# Mutating a minibinder against the putative HNH nuclease YajD

The target was the putative HNH nuclease YajD from Bacillus: MQPLTIPEIIKLYEQDKIIKFYKHPYWRKRIRMLALERDNSECQECKRKGKYSKGRNVHHIKELRDRPDLAYILSNLETLCIQCHNKEHGKEKNIVKKRCTIVDEERW

The starting design was a 64-residue minibinder with four helices: QTMAALYAANPPPGSPEYDEAVAYIIKRTMSEREFERLYRNSAGADRAEQRRILRAYRRIARQQ

Backbone model:
């Protein structure tokens, strides 16, 4: 199972098909799982506030669009609950609610 | 050195090992000019980190 390359990720953005990155087995079955394991499946934003919430999504700290070189680097990933993940997408001009739907597919 | 092995090493950010790992990942798929363009166009960039990674890329390229 091979990761997507940087040019492939850039091409997915150009084609408006970045959902394929998040559906790709290297992300879903390997990198996402490593991040969840590191974070004990706990929302890191809630943890910083002294609260517990179940982690649902793995979020790129530096946006994948801006830093495709960091796509699979664990230090650029953090686990968030649905509420915190949606809040981060709102700050990033959450353009499409369907990007938030990627969240539900990541749970698979 | 496979891509998977580079990602698995996960050296701490700010270390020379991190800069080299990211630089190797980039060098396998991009020329120096393509890489400079990628970083120049990055909106939320940590420019100090990017300069370190670019320097590592150049060091690796010179060793060949």
């Amino acid at each position: 199972m091979q990761p997507l390359t940087i040019p492939e990720i850039i091409k997915l953005y150009e084609q408006d098909k970045i959902i394929k990155f998040y559906k790709h087995p290297y992300w879903r079955k390997r990198i996402r799982m490593l991040a969840l394991e590191r974070d004990n499946s706990e929302c890191q934003e809630c943890k910083r506030k002294g609260k517990y919430s179940k982690g649902r999504n793995v979020h790129h700290i530096k946006e994948l669009r801006d830093r495709p070189d960091l796509a699979y680097i664990l230090s650029n990933l953090e686990t968030l609950c649905i509420q915190c993940h949606n809040k981060e997408h709102g700050k990033e001009k959450n353009i499409v609610k369907k990007r938030c739907t990627i969240v539900d597919e990541e749970r698979w | 050195q496979t891509m998977a092995a580079l990602y698995a090493a996960n050296p701490p950010p700010g270390s020379p090992e991190y800069d080299e790992a990211v630089a190797y990942i980039i060098k396998r798929t991009m020329s120096e000019r393509e890489f400079e363009r990628l970083y120049r166009n990055s909106a939320g960039a940590d420019r100090a980190e990017q300069r370190r990674i670019l320097r590592a890329y150049r060091r690796i390229a010179r060793q060949q």

The site centred on the target's K62 to S75 loop, charged at K62, D66, R67 and D69 and hydrophobic at P68, L70, I73 and L74. Beside it, target T5, I6 and P7 led into a helix. All structures and binding outcomes here came from computation, and none was measured. Each round tested a mutation on the best design so far, the incumbent.

## Round 1: T29E

Binder T29, on helix 2, rested against target T5 and P7. Introducing T29E improved predicted binding, and the mutation was carried forward. The glutamate lay against target T5 and I6 and hydrogen-bonded to the I6 backbone, while binder Y7 picked up target I31. Backbone NH groups are exposed where a helix begins, which probably made this a good home for a carboxylate.

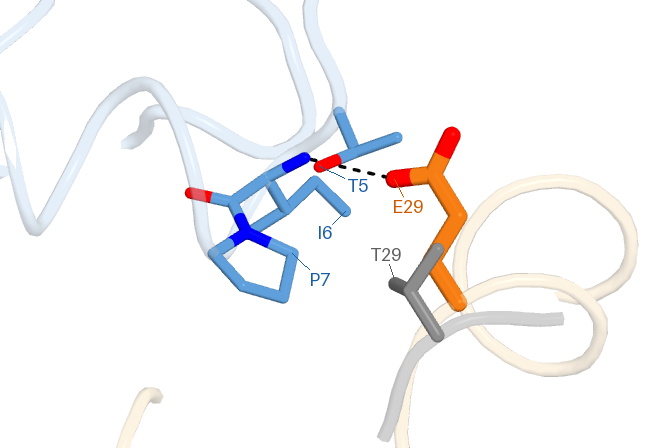
T29E beside target T5, I6 and P7, with the old side chain gray, the new one orange and target residues blue. The close-ups each come from a single predicted structure, whose polar contacts are dashed; a bond that most other predictions lack is treated as absent in the text.

## Round 2: M30V

Binder M30, in the loop after helix 2, covered target I6 and P7. With M30V, the binder was expected to bind far less tightly. No reliable pose emerged. Short, branched valine probably could not reach a surface that flexible methionine could mould itself to.

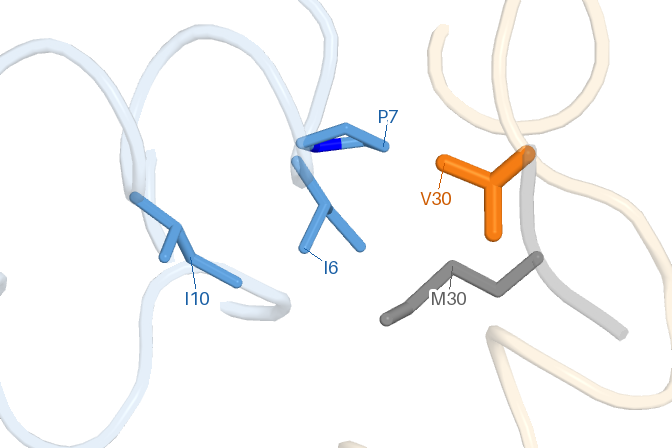
M30V with target I6, P7 and I10.

## Round 3: Y39E

On helix 3, binder Y39 lay against target R67 and D69 and hydrogen-bonded to both. The computed effect of Y39E was a large decrease in binding. Glutamate found no lasting contact, and binder S42 and A43 lost hydrogen bonds to target D66. Losing the ring and hydroxyl was the likely cause, perhaps compounded by repulsion from D69.

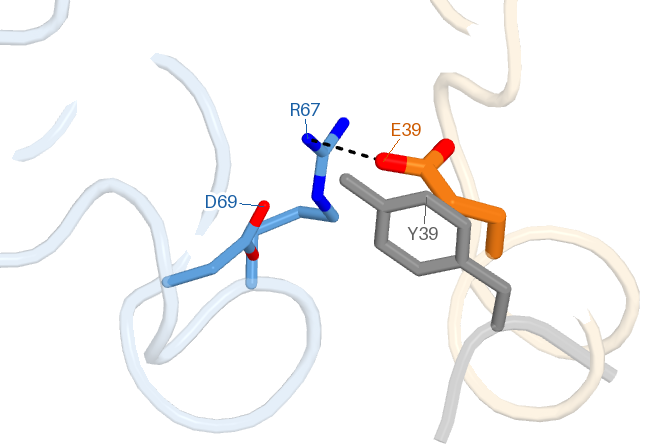
Y39E with target R67 and D69.

## Round 4: Y18D

Binder Y18, on helix 2, only grazed target L70, I73 and S75. In this binder, Y18D severely impaired predicted binding, leaving no dependable pose. Such light contacts hardly explain the loss, though a charge may be unwelcome beside these largely hydrophobic residues.

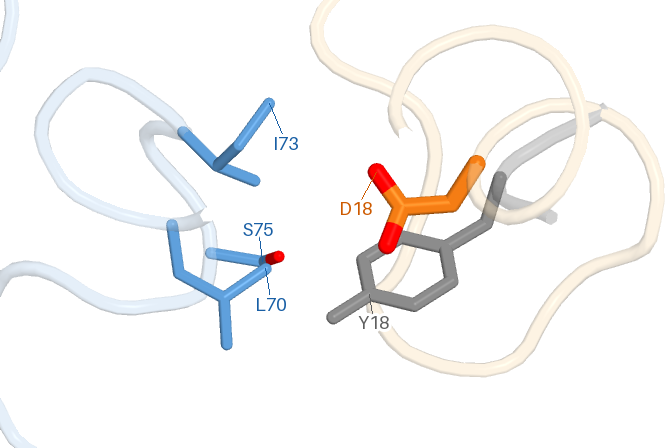
Y18D laid onto the earlier pose, with target L70, I73 and S75.

## Round 5: I25E

Further along helix 2, binder I25 brushed target I6 and I73. With I25E, much weaker binding was expected. The binder could not be placed with confidence, plausibly because a carboxylate between two isoleucines would shed water without gaining a polar partner.

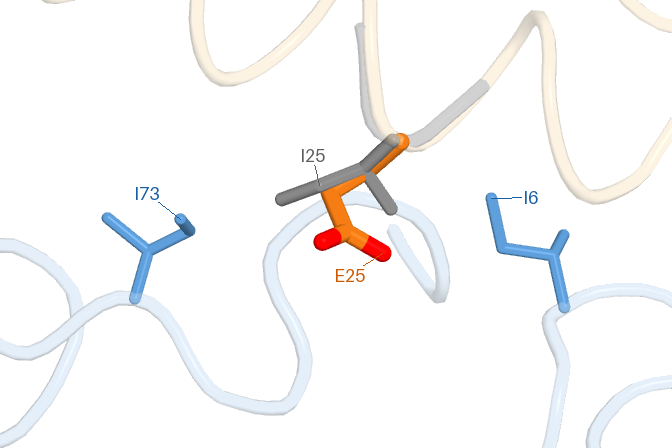
I25E laid onto the earlier pose, with target I6 and I73.

## Round 6: L38Y

Binder L38, on helix 3, sat against target P68. For L38Y, the predicted change in binding was a decrease. Tyrosine touched target I10, P68 and D69 and hydrogen-bonded to D69, and contacts appeared elsewhere with target S75, I73 and the D66 backbone. However, binder Y39 let go of target R67, and binder Y7 of target I73. The larger ring seems to have gained its contacts at its neighbour's expense.

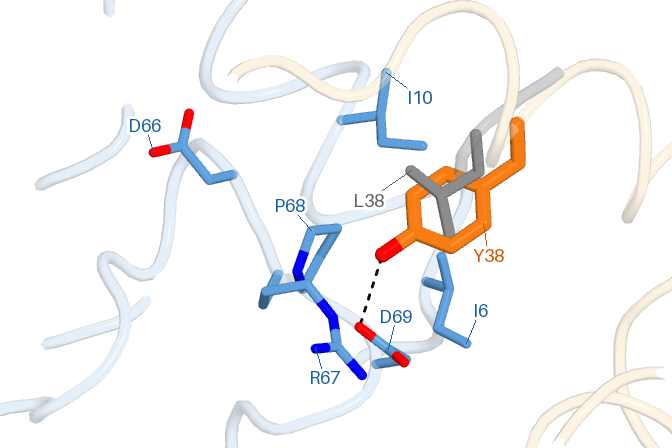
L38Y with target I6, I10 and D66 through D69.

## Round 7: A8W

On helix 1, binder A8 made glancing contact with target L74. Introducing A8W impaired modelled binding. Tryptophan reached target L34, but binder S42 shifted its hydrogen bond to the backbone of target D66, and binder A43 lost its bond to that residue. The added bulk may have nudged the binder's seating.

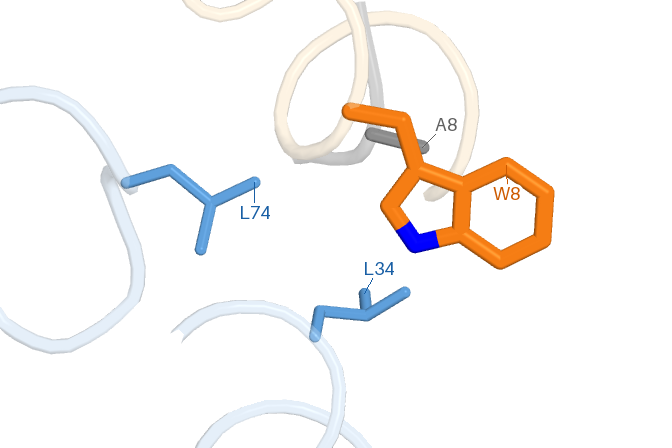
A8W with target L34 and L74.

## Round 8: L38I

Binder L38, still against target P68, was exchanged for its isomer. With L38I, the binder was expected to bind less tightly. Isoleucine met target I10 instead, binder Y39 gained target P68 but lost R67, and binder S42 lost its bond to target D66. Both replacements at 38 thus separated Y39 from R67, suggesting that leucine's shape helped position the tyrosine.

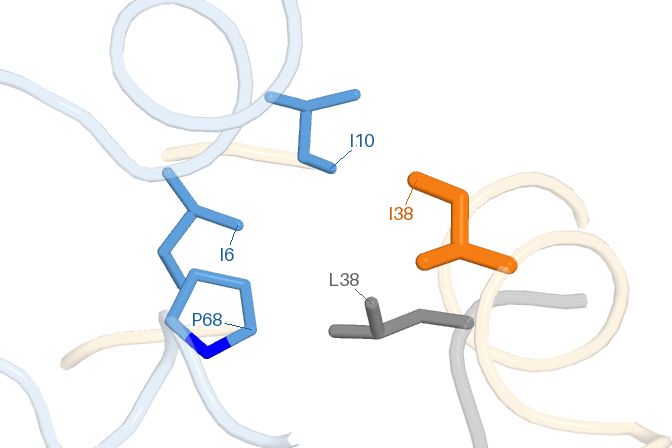
L38I with target I6, I10 and P68.

## Round 9: E29Y

Binder E29 touched target T5 and I6 and bonded to the I6 backbone. The prediction for E29Y was a steep drop in binding. The binder took a different pose, with Y29 against target R30, M33 and L34, its side chain hydrogen-bonded to E37 and its backbone to R30. Presumably the ring could not replace the carboxylate at the start of the target helix, and the new contacts did not compensate.

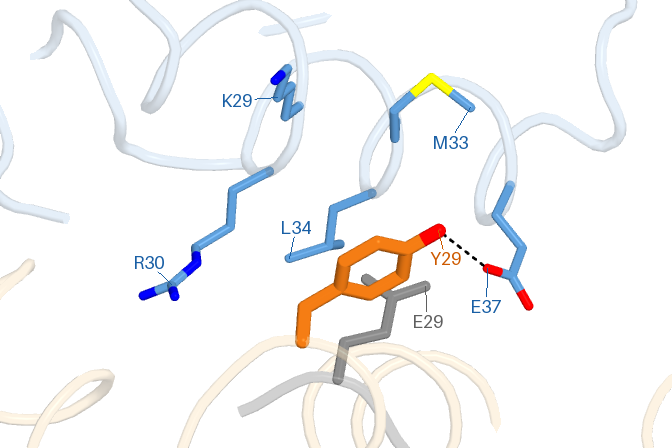
E29Y with the old binder laid onto the new pose, near target R30, M33, L34 and E37.

## Round 10: E49L

On helix 4, binder E49 formed salt bridges with target K62 and R67. Once introduced, E49L greatly impaired predicted binding. There was no convincing pose, probably because leucine offered nothing to the two positive charges.

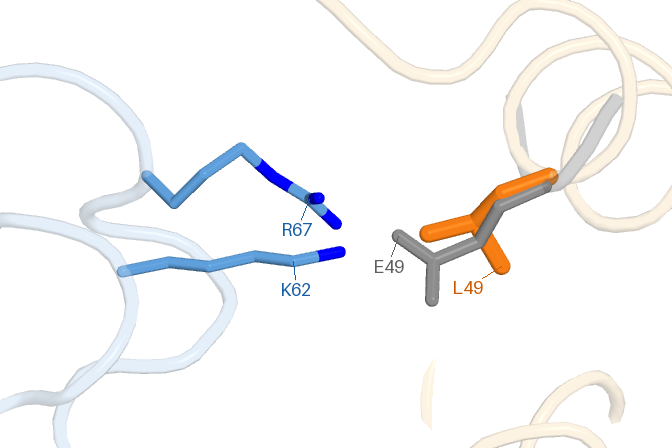
E49L laid onto the earlier pose, with target K62 and R67.

## Round 11: E49Q

E49Q put a similarly sized amide in place of the binder carboxylate that bridged target K62 and R67. This variant was expected to bind far less tightly, and its placement was uncertain. Since glutamine can still hydrogen-bond, the negative charge itself appears to have mattered.

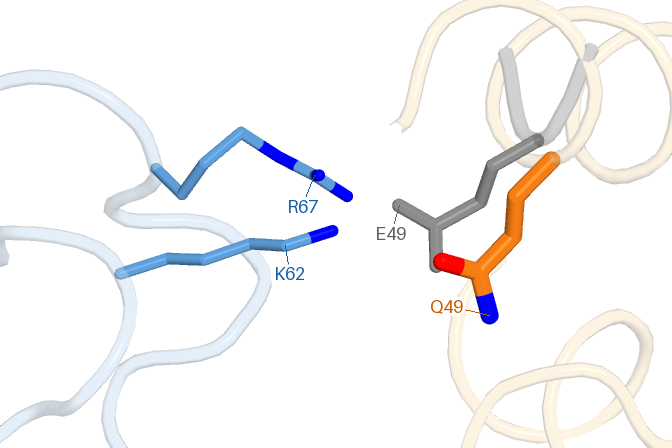
E49Q laid onto the earlier pose, with target K62 and R67.

## Round 12: Y18S

Y18S removed the binder ring that skimmed target L70, I73 and S75, adding no charge. Computed binding decreased, though less than with aspartate. Serine made no persistent contact, and the bonds from binder S42 and A43 to target D66 changed as they had with A8W. The ring may have shielded the interface edge or supported the binder's fold.

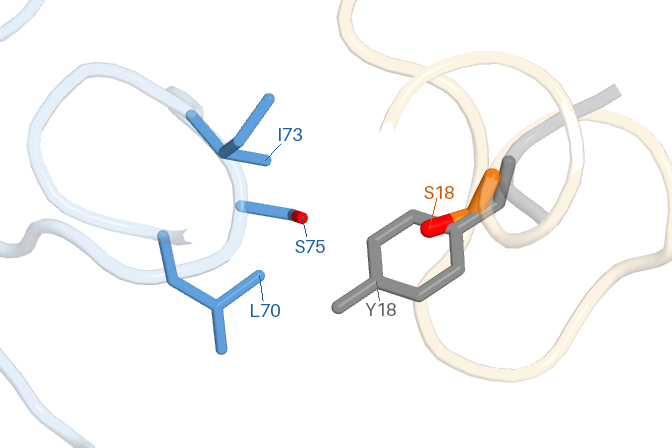
Y18S with target L70, I73 and S75.

## Round 13: Y39N

Binder Y39 held target R67 and D69 through both packing and hydrogen bonds. Introducing Y39N sharply weakened predicted binding, and no trustworthy pose was found. Asparagine is neutral, so the defect it shared with glutamate was probably the loss of tyrosine's reach and flat surface.

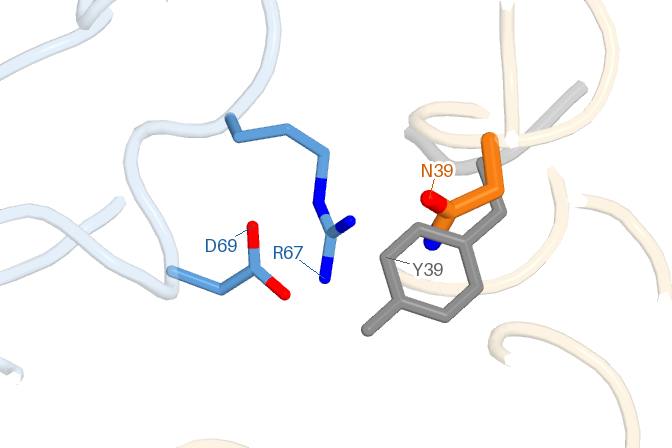
Y39N laid onto the earlier pose, with target R67 and D69.

## Round 14: P11H

Binder P11, in the loop after helix 1, scarcely met target S75. With P11H, the binder was expected to bind more tightly, and T29E+P11H became the incumbent.

H11 hydrogen-bonded to target S75 through its own backbone. Binder Y7 gained a backbone-to-backbone bond with target L74, binder N10 bonded to target R38, and binder I25 took over from Y7 on target I73. Binder P13 left target S75, and binder S42 lost a bond to target D66. Removing proline's constraint may have let the loop settle against the target; nothing in the contacts pointed to the imidazole itself.

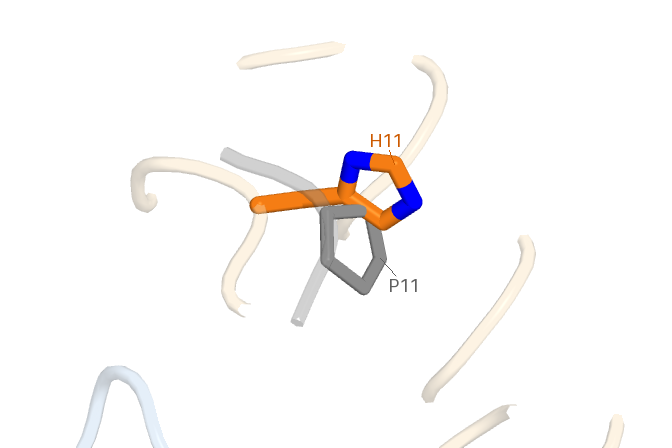
P11H, with no target residue close enough to be drawn.

## Round 15: Q50M

Binder Q50, on helix 4, had no consistent contact with the target. The predicted change for Q50M was essentially none, and the incumbent stayed. The pose shifted, with methionine against target R67 and binder A8 on target I73, while binder Y7 lost target P3, Y26 and I31. Gains and losses may have cancelled.

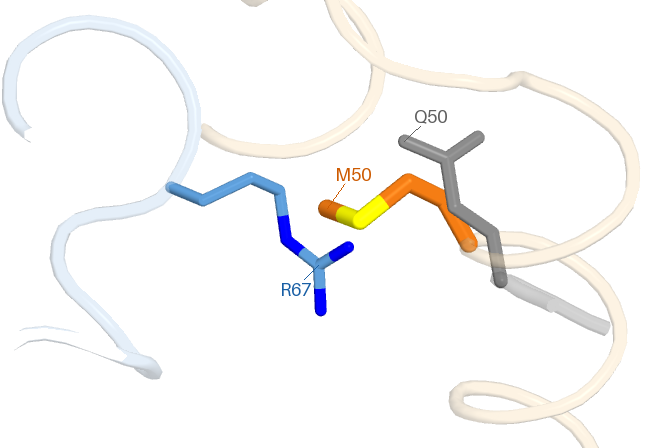
Q50M with target R67.

## Round 16: E29S

E29S shortened the binder side chain that lay along target T5 and I6 and bonded to the I6 backbone. In the incumbent, it impaired modelled binding. Serine kept only T5, although binder I26 gained target I6. Like the original threonine, it was probably too short to make the backbone hydrogen bond.

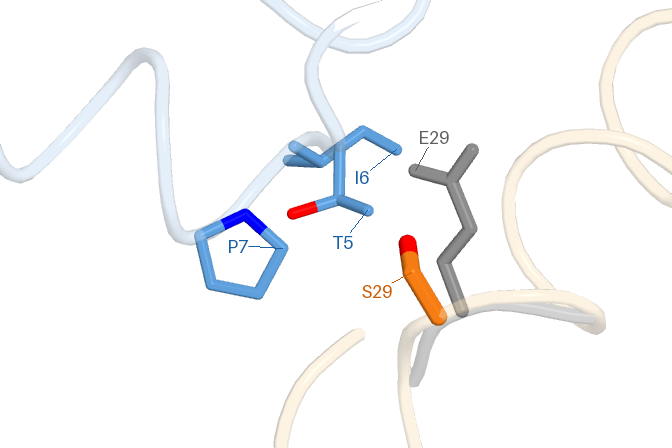
E29S with target T5, I6 and P7.

## Round 17: Y18R

Binder Y18, at the fringe of target L70, I73 and S75, was exchanged for a long, positive side chain. With Y18R, far weaker binding was expected, and no clear pose emerged. Both charges had now fared worse than serine, suggesting a penalty for charge on top of the loss of the ring.

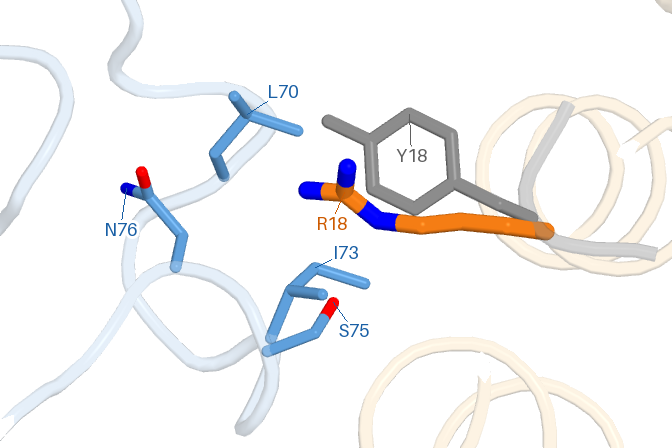
Y18R laid onto the earlier pose, with target L70, I73, S75 and N76.

## Round 18: N10F

Binder loop residue N10 leaned on target L74 and hydrogen-bonded to target R38 and the S75 backbone. The computed result for N10F was a large decrease in binding. Phenylalanine held no stable contact, binder H11 lost its bond to target S75, and binder L38 came off target D69. The amide's hydrogen bonds, which a phenyl ring cannot supply, had probably anchored the loop.

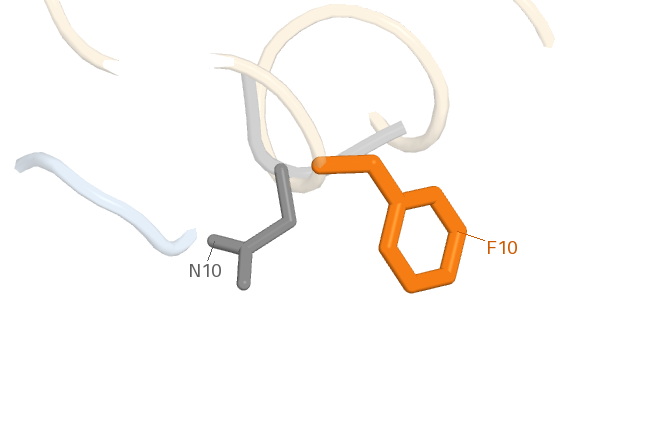
N10F with the old binder laid onto the new pose and no target residue near enough to draw.

## Round 19: N10Y

N10Y offered a hydroxyl-bearing ring where the binder's asparagine met target R38, L74 and S75. Introducing it greatly impaired predicted binding and left the pose unresolved. Tyrosine's polar group probably lay too far out to stand in for the compact amide.

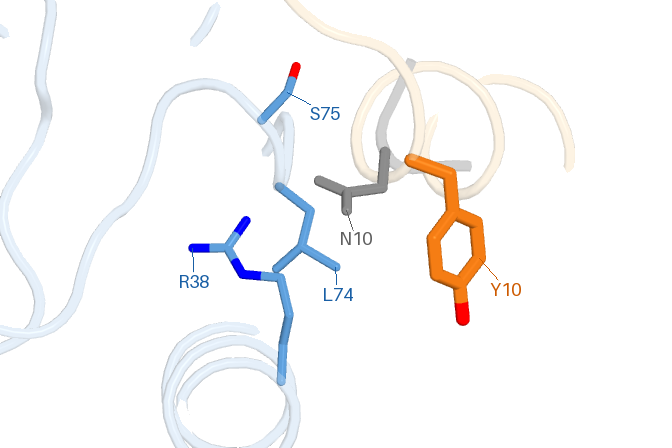
N10Y laid onto the earlier pose, with target R38, L74 and S75.

## The final design: T29E+P11H

The best design overall carried T29E+P11H and was predicted to bind far better than the start, with a confidently modelled interface.

Its sequence was: QTMAALYAANHPPGSPEYDEAVAYIIKREMSEREFERLYRNSAGADRAEQRRILRAYRRIARQQ

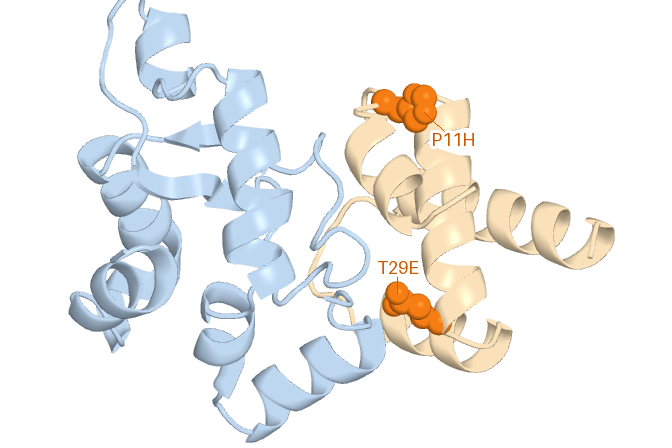
The final complex, with the target pale blue, the binder pale orange and the T29E+P11H side chains as orange spheres.

## What this target wants from a binder

The predictions favored two binder glutamates: E29 for the backbone of target I6, and E49 for target K62 and R67, with binder D46 also pairing with K62. They favored tyrosine at binder 39 across target R67 and D69, supported by leucine at 38. Against target R38, L74 and S75, they preferred a compact amide at binder 10 and histidine over proline at 11, apparently for the backbone contacts this allowed.

The hydrophobic surface was best served by flexible methionine at binder 30, nonpolar isoleucine at 25 and an uncharged ring at 18. Binder Y7, V22 and I26 also contributed packing but were never varied.

The changes to avoid, by these predictions, were charge at binder 18 or 25, neutral residues at 49, shorter side chains at 29, 30 or 39, and aromatic bulk at 8, 10, 29 or 38. Contacts gained by enlarging a side chain often came at the cost of established ones, so the predictions favored keeping the existing polar anchors seated.